# A Three-Helix Minibinder on a Winged Helix-Turn-Helix Domain

The target is a winged helix-turn-helix domain-containing protein from Paenibacillaceae.

Target sequence: MLDIDNYCLRNDGKSFTVTPVECRLLELFMQNPDRVLTKREIYKHVWNHENFDDNNLSVFISKLRSILEPTEGSLHYLHTIRGIGYRFSGDGQ

Starting binder, a 94-residue minibinder: SIAADRAELAALKKEKAALKKKYKKASGKKENRELLAEMRKFNRKLVYFNAIIKMKVKANGDDPEYVALAKEAQKELLEFAKLFKKLKKRVRNQ

The two are predicted to dock like this:
């Protein structure tokens, strides 16, 4: 059975073009459905406070959103909460 | 590997079929609420799998086998979304 908590880790290092940040970000949201995650919480979890650009989060959110919501028929999983952070909708609302 | 990813999709398709059977049999508030929780967990797995496969399409230079797997996975997600919506409506109307 697919284990959401570990799938990216088991595939980490197997592909040069999939970044650990995108995988960690995806897993963080999948583990915290329907919860607003602040920018600070996301930075702490995903970047481990090492050598990251604080302005980069929006770029990775945009990449993740395009993966999750690629077409008009796609549900709306990733929501921006202006001034605070982001929320993953567990049921796509 | 592609073989492992295909096997995982096959397992997800079996899980979807089992949930569809439960949807047809479920009655009453308690059963439907329990099924809703099950479907929420499954929806996250299916969304996660879809996202991972799409990342692997990019990672493998739009490999036709991964592109086909991504299309199949997306089809399963959209079909499940319809069933999930029906159950959410059923629970809302109770």
């Amino acid at each position: 059975m697919l284990d959401i908590d570990n799938y990216c880790l088991r595939n980490d290092g197997k592909s040069f073009t999939v970044t650990p940040v995108e995988c960690r970000l995806l897993e963080l949201f999948m583990q915290n459905p329907d919860r607003v995650l602040t920018k600070r919480e996301i930075y702490k979890h995903v970047w481990n406070h090492e050598n990251f650009d604080d302005n980069n989060l929006s770029v990775f959110i945009s990449k993740l959103r395009s993966i999750l919501e690629p077409t008009e028929g796609s549900l709306h999983y990733l929501h921006t909460i202006r001034g605070i952070g982001y929320r993953f909708s567990g049921d796509g609302q | 590997s592609i073989a492992a990813d295909r096997a995982e999709l096959a397992a997800l398709k079996k899980e979807k079929a089992a949930l569809k059977k439960k949807y047809k049999k479920a009655s009453g508030k308690k059963e439907n609420r329990e099924l809703l929780a099950e479907m929420r967990k499954f929806n996250r797995k299916l969304v996660y799998f879809n996202a991972i496969i799409k990342m692997k399409v990019k990672a493998n230079g739009d490999d036709p086998e991964y592109v086909a797997l991504a299309k199949e996975a997306q089809k399963e997600l959209l079909e499940f979304a319809k069933l999930f919506k029906k159950l959410k409506k059923r629970v809302r109307n109770q």

Every structure and every effect on binding described here is a reasonable guess computed by a structure prediction model, not a laboratory measurement.

## Helix 3 beside the target's Leu75 and Tyr77

Trial 1 tested A81E, on the binder's helix 3. With A81E, the overall complex seemed much more tightly bound, by prediction. Ala81 had only grazed the target's Leu75. Glu81 lay against Leu75 and Tyr77, and its side chain hydrogen-bonded to Tyr77 and to the backbone of Leu75. The likely reason is that glutamate is longer than alanine and carries a polar group that can hydrogen-bond. Nearby, the binder's Asn43 exchanged a hydrogen bond to the backbone of the target's Gly90 for one to Tyr77. Glu81 joined the template.

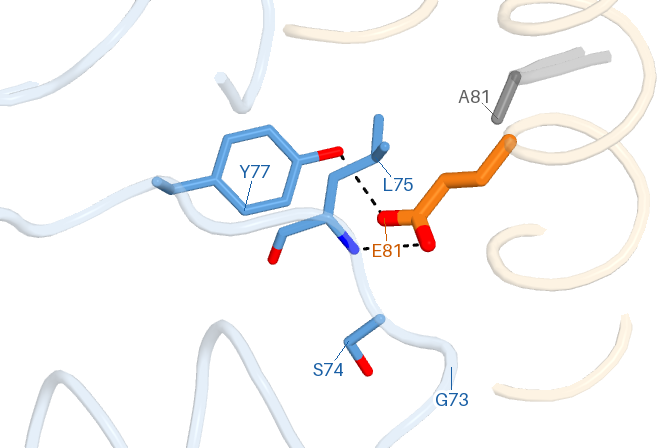
A81E in close-up, with the old side chain in gray, the new one in orange, and the target's Gly73, Ser74, Leu75 and Tyr77 in blue. In every panel, a dashed line is a polar contact in that particular model; the text goes by what most predictions agree on, which may be fewer bonds.

## Across the three helices

Trial 2 tested A4S/A51L, on helices 1 and 2. The short version for A4S/A51L: likely much worse binding. Ala4 had made no steady contact with the target, while Ala51 had rested against the target's Leu26. The model found no dependable placement for the new binder, so its contacts could not be compared. Leucine's extra bulk at position 51 may have been hard to fit, but the two substitutions were not separated. The template stayed as it was.

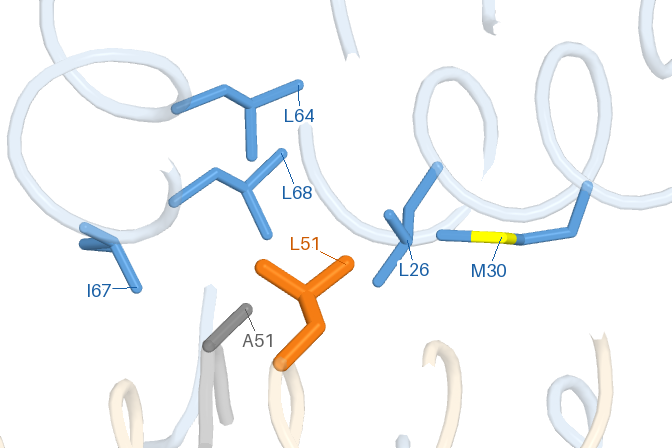
A51L in close-up, with the target's Leu26, Met30, Leu64, Ile67 and Leu68.

Trial 3 tested F49I/A59T/K85S, two on helix 2 and one on helix 3. F49I/A59T/K85S within the binding region of the binder had a roughly neutral predicted influence on binding to the target. Phe49 had only brushed the target's Leu2, whereas Ile49 lay against Tyr7. Position 59 had no steady contact before or after. Lys85 had hydrogen-bonded to the backbone of the target's Gly73 and touched Leu75; Ser85, much shorter, kept only a faint contact with Leu75. The gain at 49 may have offset the loss at 85. The template was unchanged.

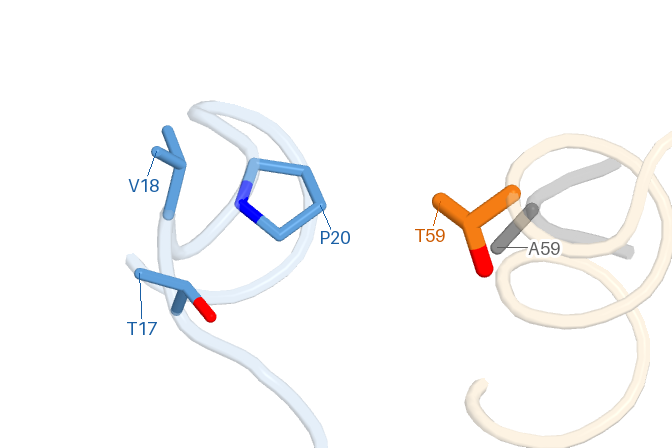
A59T in close-up, with the target's Thr17, Val18 and Pro20.

Trial 4 tested E8Q/E81M, on helices 1 and 3. Introduced into this binder, E8Q/E81M was a large predicted setback for binding. Gln8 kept what Glu8 had: a hydrogen bond to the backbone of the target's Leu2 and contact with that residue. Met81 lost both of Glu81's hydrogen bonds and only skimmed Leu75, Tyr77 and Asp91. Methionine's side chain is poorly suited to replacing a carboxylate's hydrogen bonds, which may explain part of the drop. A salt bridge between the binder's Arg40 and the target's Asp91 also disappeared. The template kept Glu8 and Glu81.

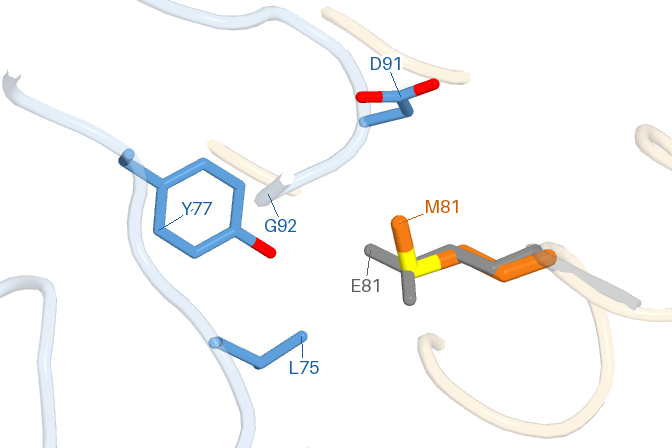
E81M in close-up, with the old binder laid onto the new pose and the target's Leu75, Tyr77, Asp91 and Gly92.

Trial 5 tested A4L, on helix 1. Put simply, A4L was predicted to make this binder stick to the target about as before. Neither Ala4 nor Leu4 made a steady contact with the target, so a larger oily side chain probably had little to act on there. Ala4 stayed in the template.

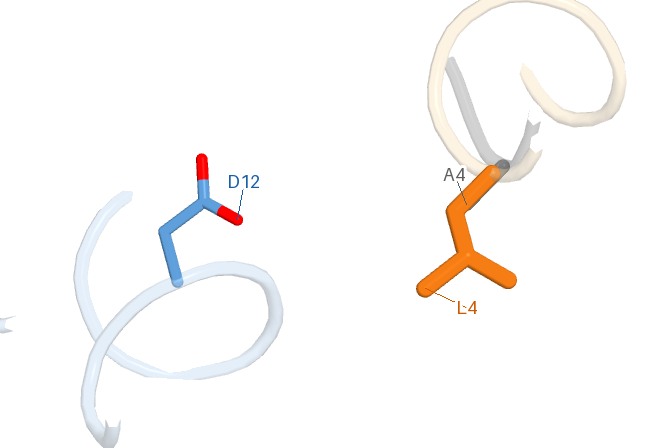
A4L in close-up, with the target's Asp12.

## Helix 2, from Asp91 to Ile67

Trial 6 tested R40Y/K45L, both on helix 2. Introducing R40Y/K45L was expected to lower binding to the target. Arg40 had formed a salt bridge with the target's Asp91; Tyr40 instead hydrogen-bonded to Asp34 and touched Gly90 and Asp91. Lys45 had touched only Leu2, while Leu45 reached Met1, Leu2 and Ile4. With new contacts at both positions, the contacts alone do not explain the decline. The template kept Arg40 and Lys45.

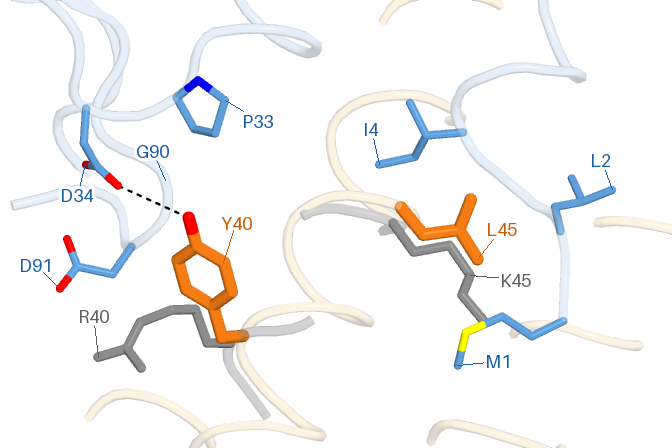
R40Y and K45L in close-up, with the target's Met1, Leu2, Ile4, Pro33, Asp34, Gly90 and Asp91.

Trial 7 tested I2V/I52V/K54R, one on helix 1 and two on helix 2. With I2V/I52V/K54R, the overall complex seemed more tightly bound, by prediction. Position 2 had no steady contact before or after. Val52 kept Ile52's contacts with the target's Tyr7 and Cys8 but lost Leu26. Arg54 kept Lys54's hydrogen bond to the backbone of Ile67 and its contact with that residue, and added Pro70. Arginine's larger side chain may have helped, though the trio was never separated. All three substitutions joined the template.

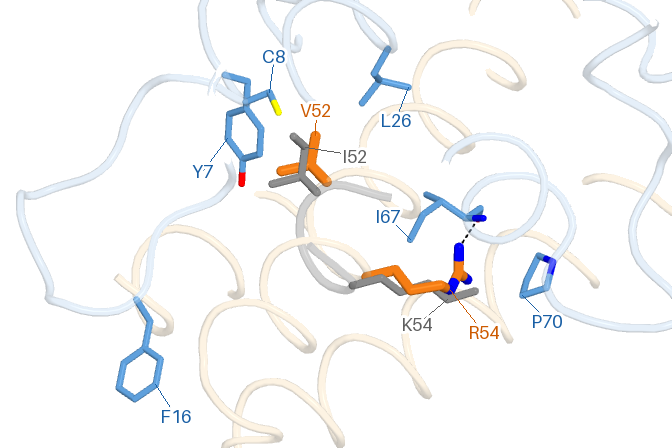
I52V and K54R in close-up, with the target's Tyr7, Cys8, Phe16, Leu26, Ile67 and Pro70.

Trial 8 tested N43Q/Q74H, on helices 2 and 3. The short version for N43Q/Q74H: likely little or no change in binding. Asn43 had hydrogen-bonded to the target's Tyr77; Gln43 made only faint contact with Tyr77, Gly90 and Asp91. At position 74, contact with the target was slight both before and after. The lost hydrogen bond may therefore have contributed little in this setting. The template kept Asn43 and Gln74.

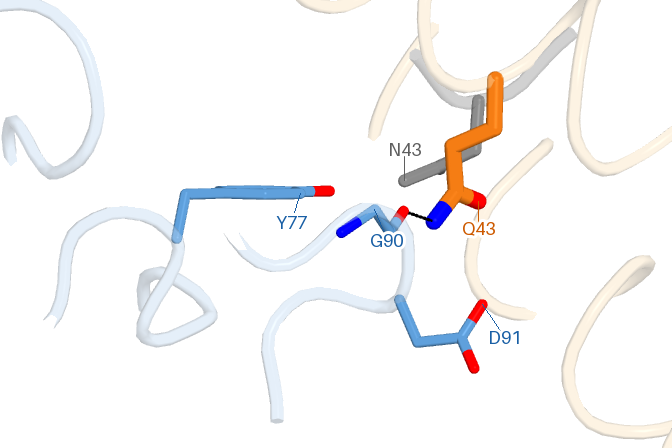
N43Q in close-up, with the target's Tyr77, Gly90 and Asp91.

## Helix 2 around position 55

Trial 9 tested M55E, on helix 2. M55E within the binding region of the binder strongly disfavored binding to the target, by prediction. Met55 had lain among the target's Val18, Glu22, Leu26 and Ile67. With Glu55, the model gave no trustworthy placement. A negative charge was probably unwelcome beside oily residues and the target's own negatively charged Glu22. Met55 stayed in the template.

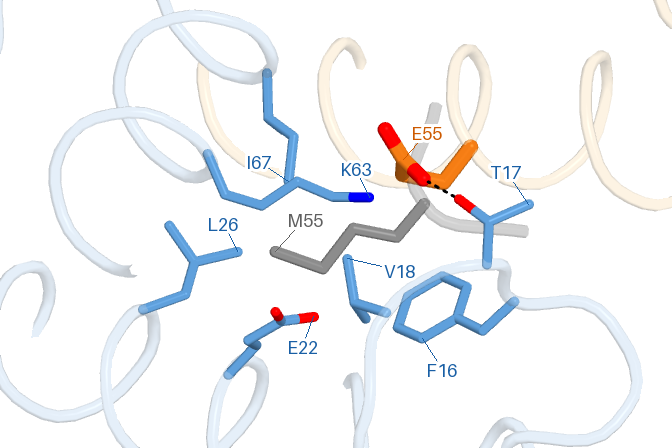
M55E in close-up, with the target's Phe16, Thr17, Val18, Glu22, Leu26, Lys63 and Ile67.

Trial 10 tested R54K/M55I/K85I, two on helix 2 and one on helix 3. Introduced into this binder, R54K/M55I/K85I was a predicted setback for binding. Lys54 kept the hydrogen bond to the backbone of the target's Ile67 but lost Pro70. Ile55 gave up Val18 and Ile67, kept Glu22 and Leu26, and gained Cys23. Ile85 gained contact with Leu75. Isoleucine is shorter than methionine and may have filled the space at 55 less well, but three changes came together. The template was unchanged.

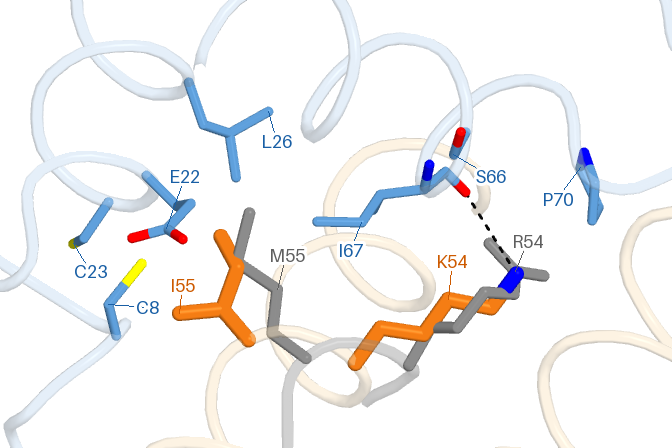
M55I and R54K in close-up, with the target's Cys8, Glu22, Cys23, Leu26, Ser66, Ile67 and Pro70.

Trial 11 tested K45R/A51E/F84I, two on helix 2 and one on helix 3. Put simply, K45R/A51E/F84I was predicted to make this binder stick to the target much less tightly. Lys45 had touched the target's Leu2, Ala51 had sat against Leu26, and Phe84 had lightly met Gly90 and Asp91. No reliable placement emerged for the new binder. A bulkier, charged glutamate beside oily Leu26 is a plausible cause, but the trial did not isolate it. The template kept all three original residues.

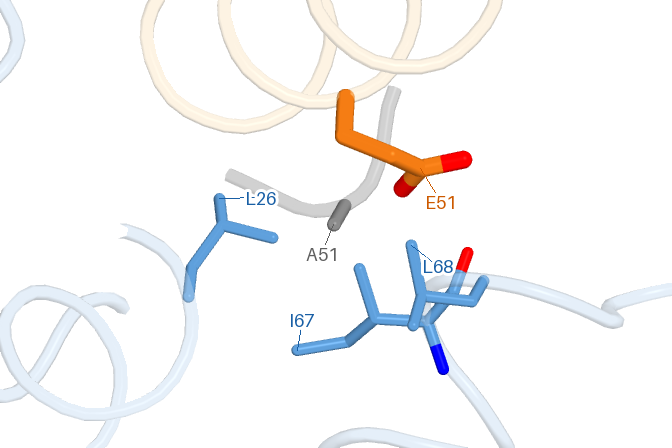
A51E in close-up, with the target's Leu26, Ile67 and Leu68.

Trial 12 tested M55I/Y66L, on helices 2 and 3. Introducing M55I/Y66L was expected to lower binding to the target. Ile55 kept contact with the target's Glu22 and Ile67 but lost Val18 and Leu26, again consistent with a shorter side chain filling less space. Neither Tyr66 nor Leu66 made a steady contact. Met55 and Tyr66 stayed in the template.

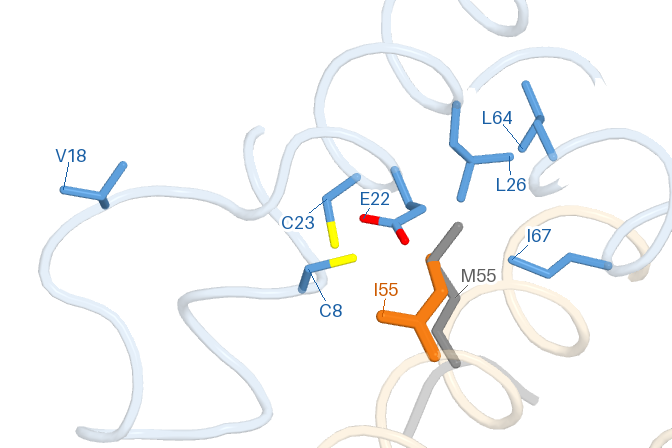
M55I in close-up, with the target's Cys8, Val18, Glu22, Cys23, Leu26, Leu64 and Ile67.

## Helix 1 beside the target's Leu2 and Tyr7

Trial 13 tested E8N, on helix 1. With E8N, the overall complex seemed about as tightly bound as before, by prediction. Glu8 had touched the target's Leu2 and Tyr7; Asn8 instead hydrogen-bonded to Tyr7. One interaction may simply have made up for the other. Glu8 remained in the template.

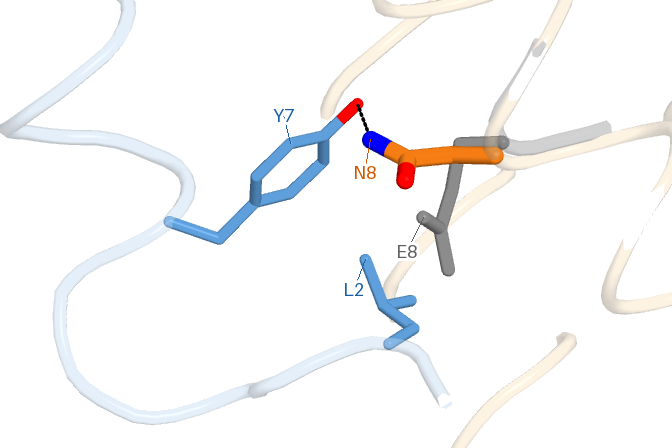
E8N in close-up, with the target's Leu2 and Tyr7.

Trial 14 tested E8I, at the same position. The short version for E8I: likely little or no change in binding. Ile8 touched Leu2 and Tyr7 just as Glu8 had, although the binder's Tyr48 lost its own contact with Leu2. Since an oily side chain served about as well, a charge at position 8 seems unnecessary. The template again kept Glu8.

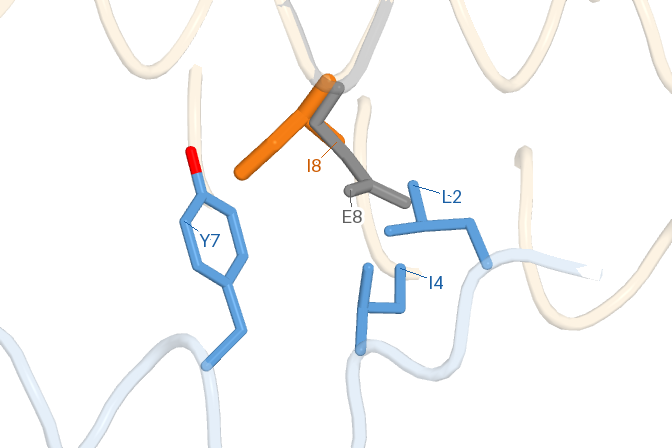
E8I in close-up, with the target's Leu2, Ile4 and Tyr7.

Trial 15 tested D5G, one turn earlier on helix 1. D5G within the binding region of the binder strongly disfavored binding to the target, by prediction. Asp5 had hydrogen-bonded to the target's Tyr7. Glycine has no side chain with which to do so, and Gly5 made no steady contact. Glu8 also lost Tyr7, and Tyr48 lost its contact with Cys8 and its hydrogen bond to that residue's backbone. Asp5 stayed in the template.

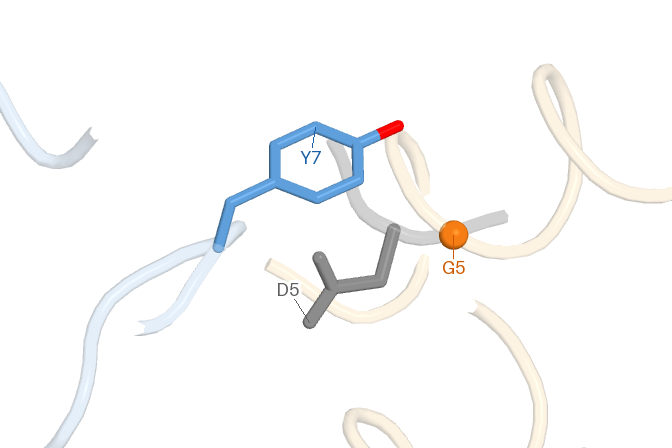
D5G in close-up, with the target's Tyr7.

## Helix 2 between Glu22 and Asp91

Trial 16 tested M55I, this time alone. Introduced into this binder, M55I was a predicted setback for binding. Ile55 touched the target's Cys8, Glu22, Cys23 and Ile67 but lost Val18 and Leu26. Because nothing else changed, this trial ties a decline to isoleucine itself. Both residues are oily, so size and shape are the likelier issue. The template kept Met55.

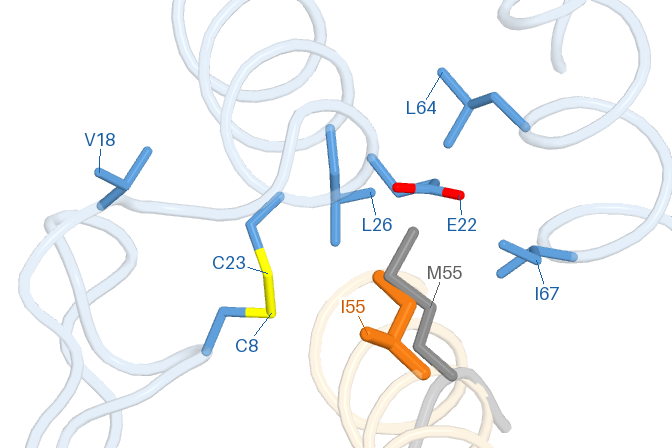
M55I on its own in close-up, with the target's Cys8, Val18, Glu22, Cys23, Leu26, Leu64 and Ile67.

Trial 17 tested R40L/Y66L, on helices 2 and 3. Put simply, R40L/Y66L was predicted to make this binder stick to the target more tightly. Leu40 gave up Arg40's salt bridge with the target's Asp91 but lay against Gly90 and Asp91. Leu66 now met Phe16, an oily pairing that may have helped. Elsewhere, Val2 also reached Phe16, and Asn60 gained a hydrogen bond to the backbone of Thr17. The two substitutions were not separated. Both joined the template.

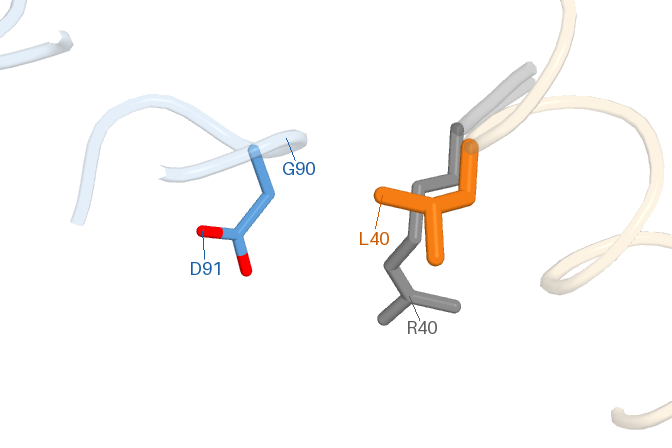
R40L in close-up, with the target's Gly90 and Asp91.

Trial 18 tested L40Y/R54Y/L66Y, two on helix 2 and one on helix 3. Introducing L40Y/R54Y/L66Y was expected to lower binding to the target greatly. Tyr40 hydrogen-bonded to the target's Asp34 and still touched Gly90 and Asp91. Tyr54 kept contact with Ile67 but lost Pro70 and the hydrogen bond to Ile67's backbone. Tyr66 lost Phe16, as did Val2. These losses at 54 and 66 may have outweighed the gain at 40, though the shares cannot be told apart. The template was unchanged.

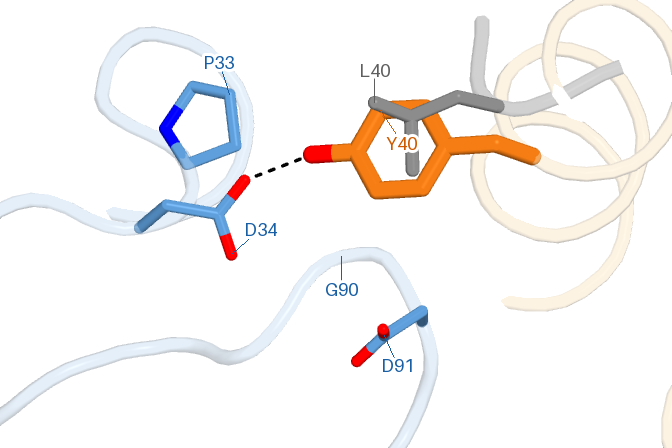
L40Y in close-up, with the target's Pro33, Asp34, Gly90 and Asp91.

## What this target wants from a binder

The best design was therefore the template left by trial 17, carrying I2V, R40L, I52V, K54R, Y66L and A81E. It was predicted to bind much better than the starting binder.

Final binder: SVAADRAELAALKKEKAALKKKYKKASGKKENRELLAEMLKFNRKLVYFNAVIRMKVKANGDDPELVALAKEAQKELLEFEKLFKKLKKRVRNQ

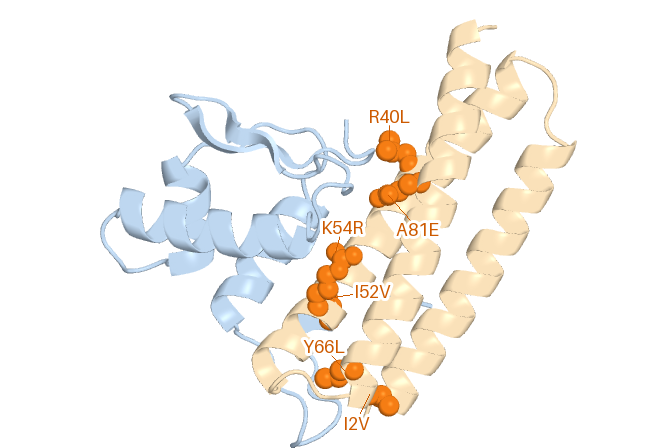
The whole final complex, with the target in pale blue, the binder in pale orange, and the side chains that differ from the start shown as orange spheres.

The clearest lessons come from substitutions tested alone. The predictions favor a long, polar, hydrogen-bonding side chain at position 81, where glutamate meets the target's Leu75 and Tyr77. They favor aspartate over glycine at 5, facing Tyr7. At 55, among Glu22, Leu26 and Ile67, they favor methionine: isoleucine did worse, and glutamate much worse.

Other lessons are less certain because changes came together. Small alanine looks safest at 51, beside Leu26, since leucine and glutamate each appeared in a group that fared much worse. Arginine at 54 suits the backbone of Ile67 and neighboring Pro70. Leucine at 40 and 66 arrived in a favorable pair, while tyrosine at 40 featured in two unfavorable groups. The binder's Tyr48 touches many target residues, including Leu2, Tyr7 and Met30, but was never varied, so its importance remains untested.

Some positions appear forgiving. Position 8 accepted asparagine or isoleucine, and position 4 accepted leucine, with little predicted change. What the predictions advise against is chiefly a negative charge at 55, the loss of the side chain at 5, and, more tentatively, added bulk at 51 or the loss of glutamate at 81.